The target was a bacterial DUF6194 domain-containing protein.

Target sequence: MDQEAIIQYITDTFAGVDVLRPSDGPGAGDTFIYYDPDGDLDRTRELPFATIVTKNHTGFDESSRLDRPGVFRLNIGVRRDTFRALFGDPPSGADAPSTDYDYAALDRLMPHPIYASQWWVCLLNPSPETFEAVKPLLADAYDRVATRHARTQARRDE

Starting minibinder sequence: MNIKELVELYKKIIKELIKQGASEETLAFYVLILYAPIAAAGVDYDDFFDELHDDDDDDFLRRLLQ

Nothing here was measured: every structure and every effect on binding was a computational prediction.

In round 1, the predicted interaction between the target and the E25V/I33Y/F49D variant suffered greatly relative to the starting design, which remained the reference (the best design so far). Originally, binder Glu25 hydrogen-bonded to the backbone of target Ser23, Ile33 lay against target Phe60, and Phe49 covered target Arg45, Glu46 and Leu47. An aspartate beside target Glu46 could have been repelled, but the variant could not be placed reliably, so the cause stayed uncertain.

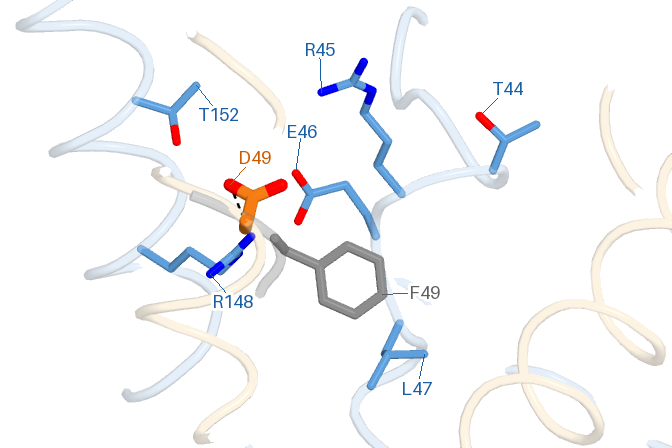
Binder F49D is shown near target Arg45, Glu46 and Leu47, with the old side chain gray, the new one orange and target residues blue. Dashes in these pictures mark polar contacts in a single prediction; a bond that most other predictions lack is treated as absent in the text.

With E25L/Y45L in place in round 2, the target was predicted to be engaged far worse than by the reference. In binder helix 2, Leu25 still touched target Leu20 and Pro22 but lost the Ser23 hydrogen bond. In helix 3, Leu45 lacked tyrosine's hydrogen bond to target Glu46 and its packing with Leu47, Arg144 and Arg148. Either substitution could have been responsible.

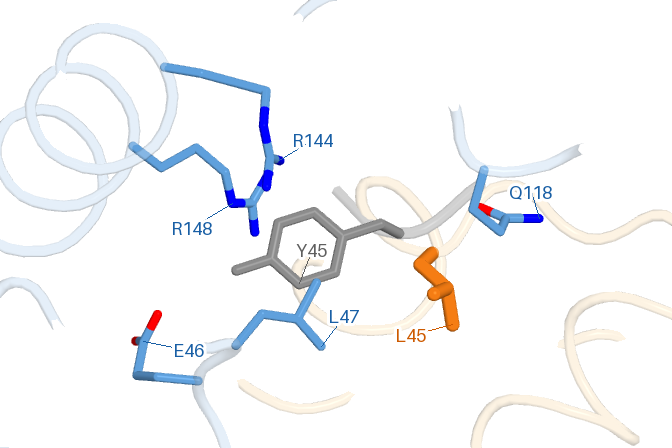
Binder Y45L is shown with target Glu46, Leu47, Gln118, Arg144 and Arg148.

In round 3, the computed effect of A28V/F49Y on binding was roughly neutral, and the reference stood. Binder Val28 exchanged alanine's contact with target Phe32 for Leu20 and Arg43. Binder Tyr49 hydrogen-bonded to target Glu46 and reached Arg148, but left Arg45 and Leu47. Gains and losses may have cancelled.

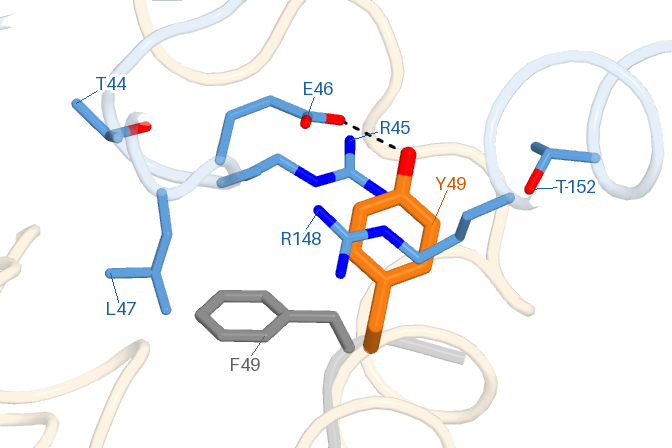
Binder F49Y is shown with target Arg45, Glu46, Leu47 and Arg148.

Bearing Y35W/D46W in round 4, the binder was predicted to bind less strongly than the reference. Its Trp35 reached target Trp120 but gave up a hydrogen bond to Gln118. Its Trp46 lay against target Arg144, Arg148 and Arg151, replacing a salt bridge to Arg148. Extra packing apparently did not repay the lost polar interactions.

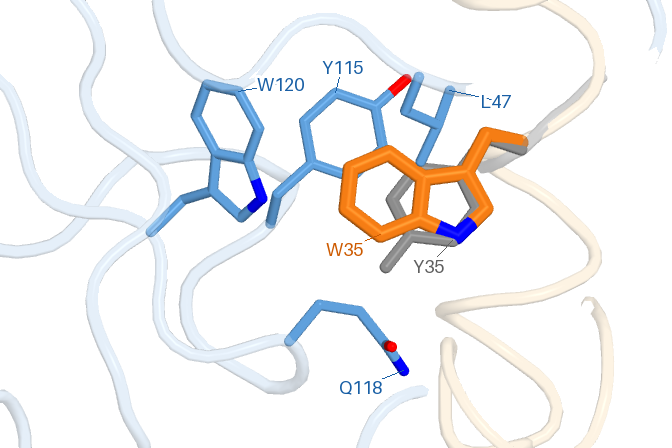
Binder Y35W is shown with target Leu47, Tyr115, Gln118 and Trp120.

In round 5, the modelled interaction with the I14T/V31Q variant suffered greatly. Binder Ile14, in helix 1, and Val31, in helix 2, had both rested against target Thr44. Thr14 kept that contact, whereas Gln31 instead hydrogen-bonded to the backbone of target Arg43 and Glu46. Burying polar groups costs them their bonds to water, which may explain why this patch favored the nonpolar pair.

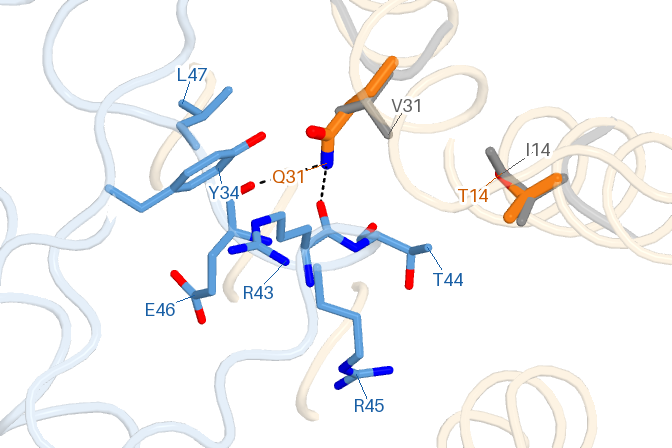
Binder V31Q and I14T are shown with target Arg43, Thr44 and Glu46.

With L32I/D50G in round 6, predicted engagement was worse than with the reference. Binder Ile32 preserved leucine's contacts with target Phe32, Pro48 and Tyr115, but Gly50 lost the salt bridges to target Arg148, Arg151 and Arg155. That loss, and glycine's tendency to loosen helices, offered a likely explanation without clearing L32I.

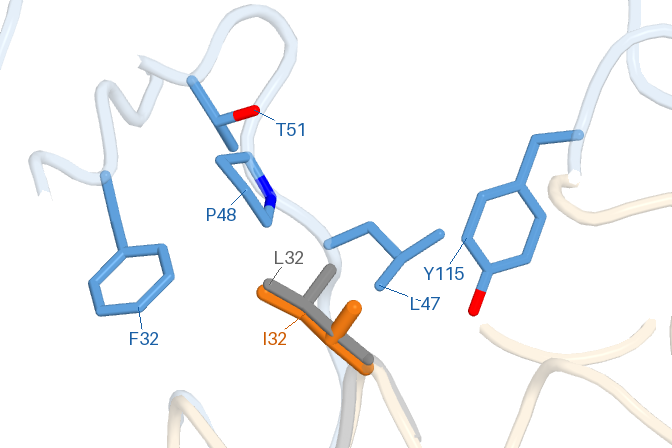
Binder L32I is shown with target Phe32, Pro48 and Tyr115.

In round 7, the predicted effect of A40E/Y45L/H53N was about neutral, so the reference was retained. Binder Glu40 approached the like-charged target Asp95. Binder Leu45 and Asn53 lost the hydrogen bonds to target Glu46 but kept those to Gln118 and Arg45, respectively. The contacts did not explain this tolerance, but it cast suspicion on E25L in round 2.

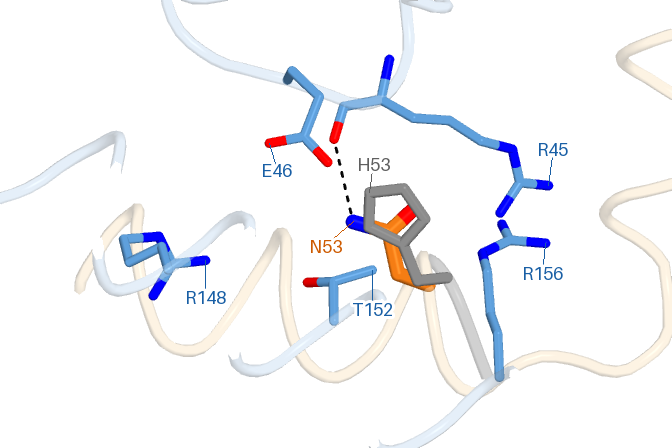
Binder H53N is shown with target Arg45, Glu46 and Thr152.

Bearing I33V/H53N in round 8, the binder was predicted to bind more strongly, and it became the reference. Its Val33 still met target Phe60, while its Asn53 retained histidine's hydrogen bonds to target Glu46 and the Arg45 backbone. The backbone of binder Ala39 also gained a hydrogen bond to target Ser117. The smaller side chains perhaps let the helices settle better, though neither was tested alone.

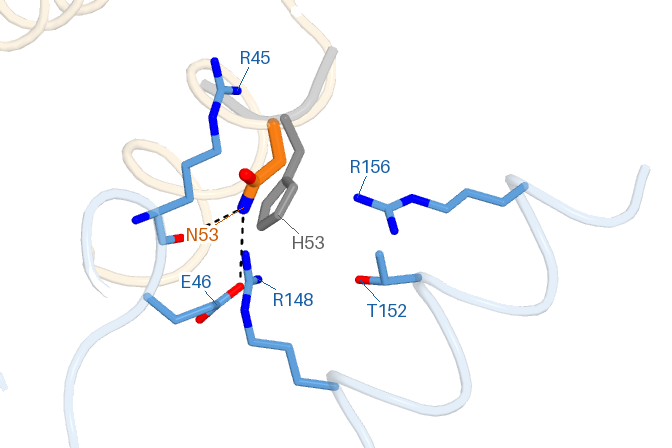
Binder H53N is shown with target Arg45, Glu46, Arg148 and Thr152.

In round 9, the computed interaction with the L32V/N53Y variant suffered relative to this new reference. Binder Val32 kept leucine's partners, while Tyr53 reached target Thr152 and Arg156 but lost the Glu46 hydrogen bond. The bond to target Ser117 also disappeared. These losses may have mattered, as may valine's shorter reach and lower helix propensity.

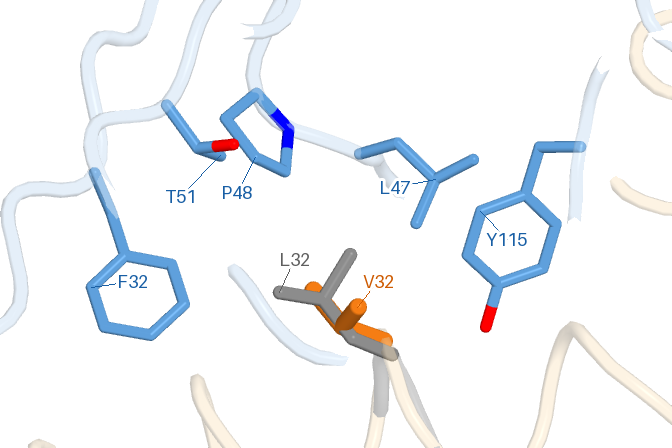
Binder L32V is shown with target Phe32, Pro48 and Tyr115.

With F29R/D46R in round 10, the target was predicted to be engaged far worse than by the reference. Binder Arg29 kept phenylalanine's contacts with target Pro26, Gly27, Phe32 and His57, even adding a hydrogen bond to His57. Binder Arg46, however, lost the salt bridge and brought positive charge near target Arg80, Arg144 and Arg148, making repulsion a plausible contributor.

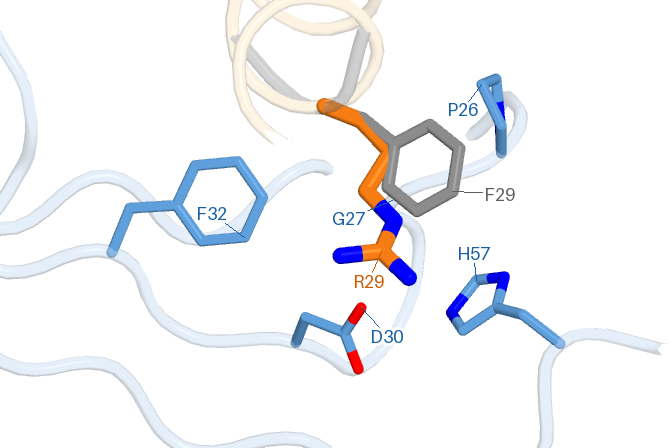
Binder F29R is shown with target Pro26, Gly27, Phe32 and His57.

In round 11, the effect of I14S/A28F/L32I was a large reduction in predicted binding. No dependable complex emerged, so only the old contacts offered clues. Binder Ser14 may have been too small and polar to cover target Thr44, and binder Phe28 too bulky for the space beside target Leu20, Phe32 and Tyr34.

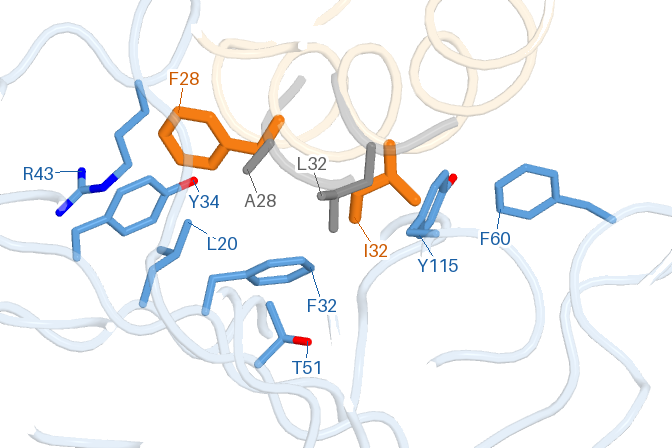
Binder L32I and A28F are shown with target Leu20, Phe32, Tyr34 and Tyr115.

Bearing T26Q/A28P/A40K in round 12, the binder was expected to bind more strongly, and it became the reference. Its Gln26 hydrogen-bonded to target Asp24, whereas threonine had lain against Pro26. Its Pro28 nestled among target Leu20, Phe32, Tyr34 and Arg43, a patch alanine had only grazed. Proline is often tolerated near the start of a helix, where this one sat. Binder Lys40 turned a marginal contact with target Asp95 into a salt bridge. Each change looked complementary, but their contributions could not be separated.

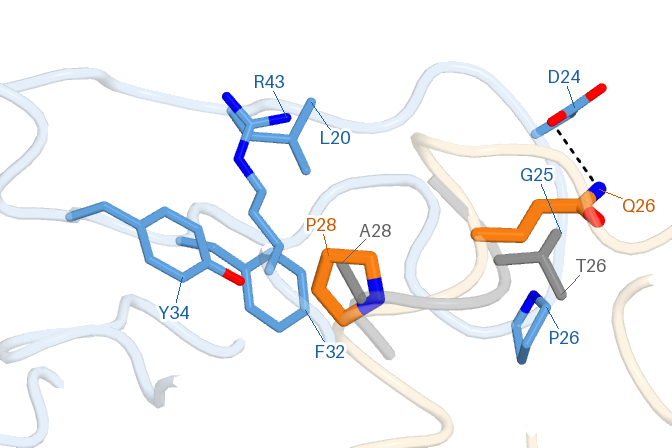
Binder A28P and T26Q are shown with target Leu20, Asp24, Phe32, Tyr34 and Arg43.

In round 13, the predicted interaction with the D44Q/D58N variant suffered against the updated reference. Both substitutions lay in binder loops. Gln44 hydrogen-bonded to target Trp119 and the Ser117 backbone, where aspartate had merely brushed Gln118, but binder Ala39 lost its own bond to Ser117. Binder position 58 made no lasting contact in either form. Removing negative charge opposite an arginine-rich surface may have hurt, though the contacts gave no clear answer.

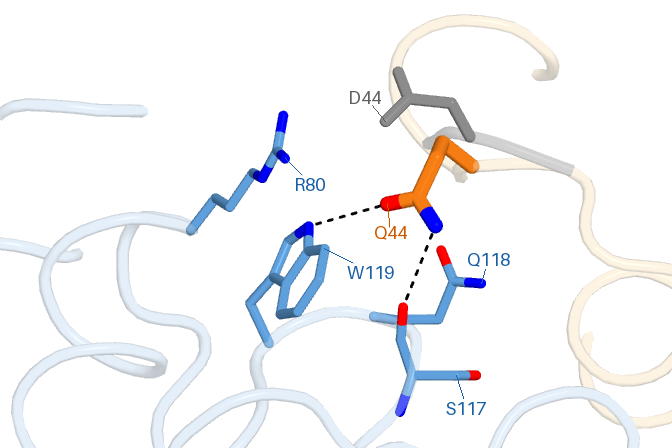
Binder D44Q is shown with target Ser117, Gln118 and Trp119.

With E25P/Y45F in round 14, modelled engagement was far worse than with the reference. Binder Pro25 lost the hydrogen bonds to target Ser23 and scarcely reached Pro22. Binder Phe45, lacking a hydroxyl, lost those to target Glu46 and the Leu47 backbone. As in rounds 1 and 2, replacing Glu25 accompanied a steep decline.

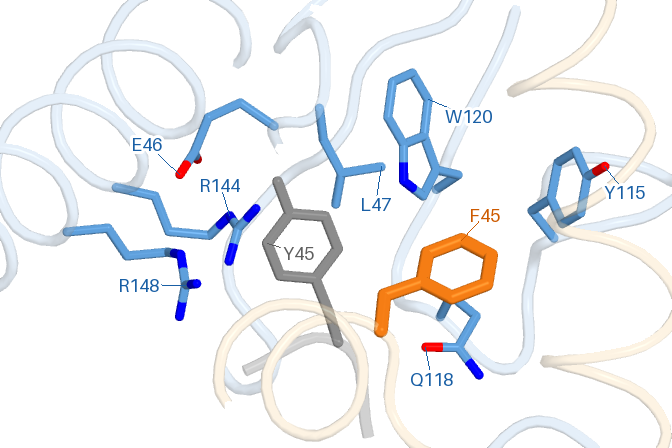
Binder Y45F is shown with target Glu46, Leu47, Tyr115 and Gln118.

In round 16, the computed effect of D44Q/Y45A is best understood after the intervening round 15, in which the effect of F49L/D54T/L61E was a reduction in predicted binding. Binder Leu49 no longer covered target Arg45, and Thr54 lost the salt bridge to target Arg155. In helix 4, binder Glu61 paired with target Arg45 but sat near the like-charged Asp42, which leucine had touched. The new salt bridge apparently did not offset the losses.

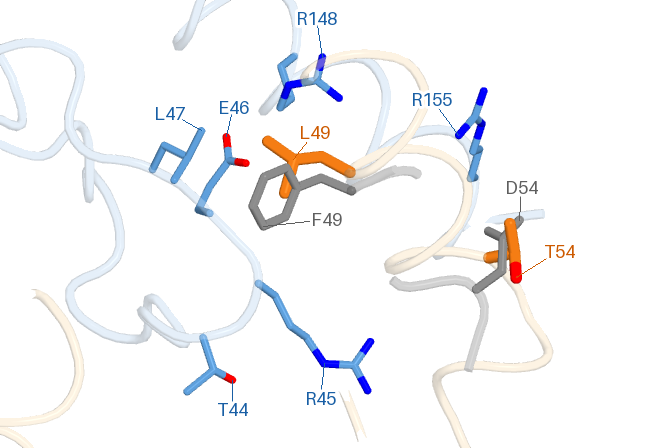
Binder F49L and D54T are shown with target Arg45, Glu46, Leu47 and Arg155.

Bearing D44Q/Y45A in round 16, the binder was predicted to bind with about unchanged strength, and the reference stood. Its Ala45 lost tyrosine's side-chain contacts but kept the backbone hydrogen bond to target Gln118. Binder Gln44 again bonded to target Ser117 and Trp119, and binder Asp46 gained a salt bridge to target Arg144, perhaps compensating. As in round 7, Tyr45 appeared replaceable.

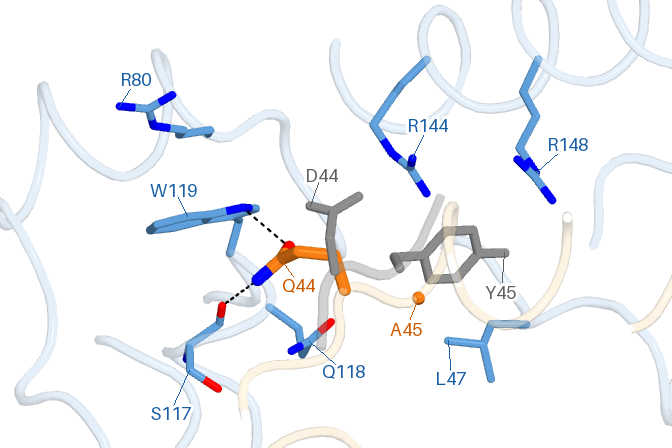
Binder Y45A and D44Q are shown with target Ser117, Gln118, Trp119 and Arg144.

The best design was therefore that of round 12, carrying T26Q/A28P/I33V/A40K/H53N. It was predicted to bind far better than the start, through a confidently modelled interface.

Final sequence: MNIKELVELYKKIIKELIKQGASEEQLPFYVLVLYAPIAKAGVDYDDFFDELNDDDDDDFLRRLLQ

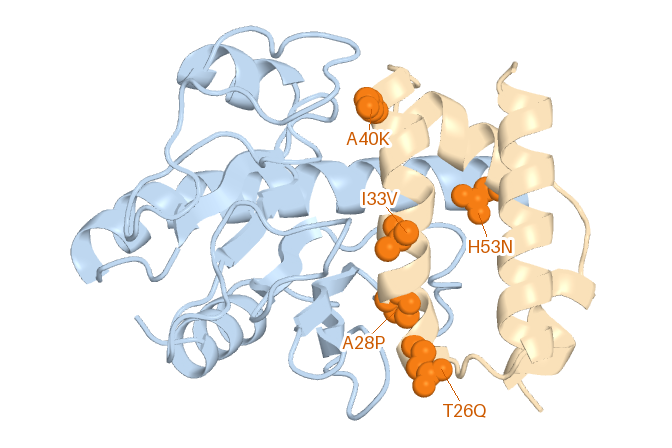
The final complex is shown with the target pale blue, the binder pale orange and the side chains that differ from the start as orange spheres.

Because substitutions always came in groups, the preferences at single positions remained inferences. In binder helices 1 and 2, the predictions favored nonpolar side chains of fitting size: Ile14 and Val31 against target Thr44, a compact Pro28 and Leu32 against target Phe32, and Phe29 and Val33 against target Phe60. Around these they favored polar partners, above all Glu25 for target Ser23, along with Gln26 for target Asp24, Tyr35 for target Gln118 and Lys40 for target Asp95.

In binder helix 3, they favored an aromatic ring at 49, a small polar Asn53 beside target Arg45, and acidic residues at 46, 50 and 54 facing target Arg148, Arg151 and Arg155. Binder position 45 could accept smaller side chains, with its backbone still bonded to target Gln118. The binder changes that the predictions argued against were replacing Glu25, putting polar residues at 14 and 31 or beta-branched ones at 32, and removing or reversing the negative charge opposite the target's arginines.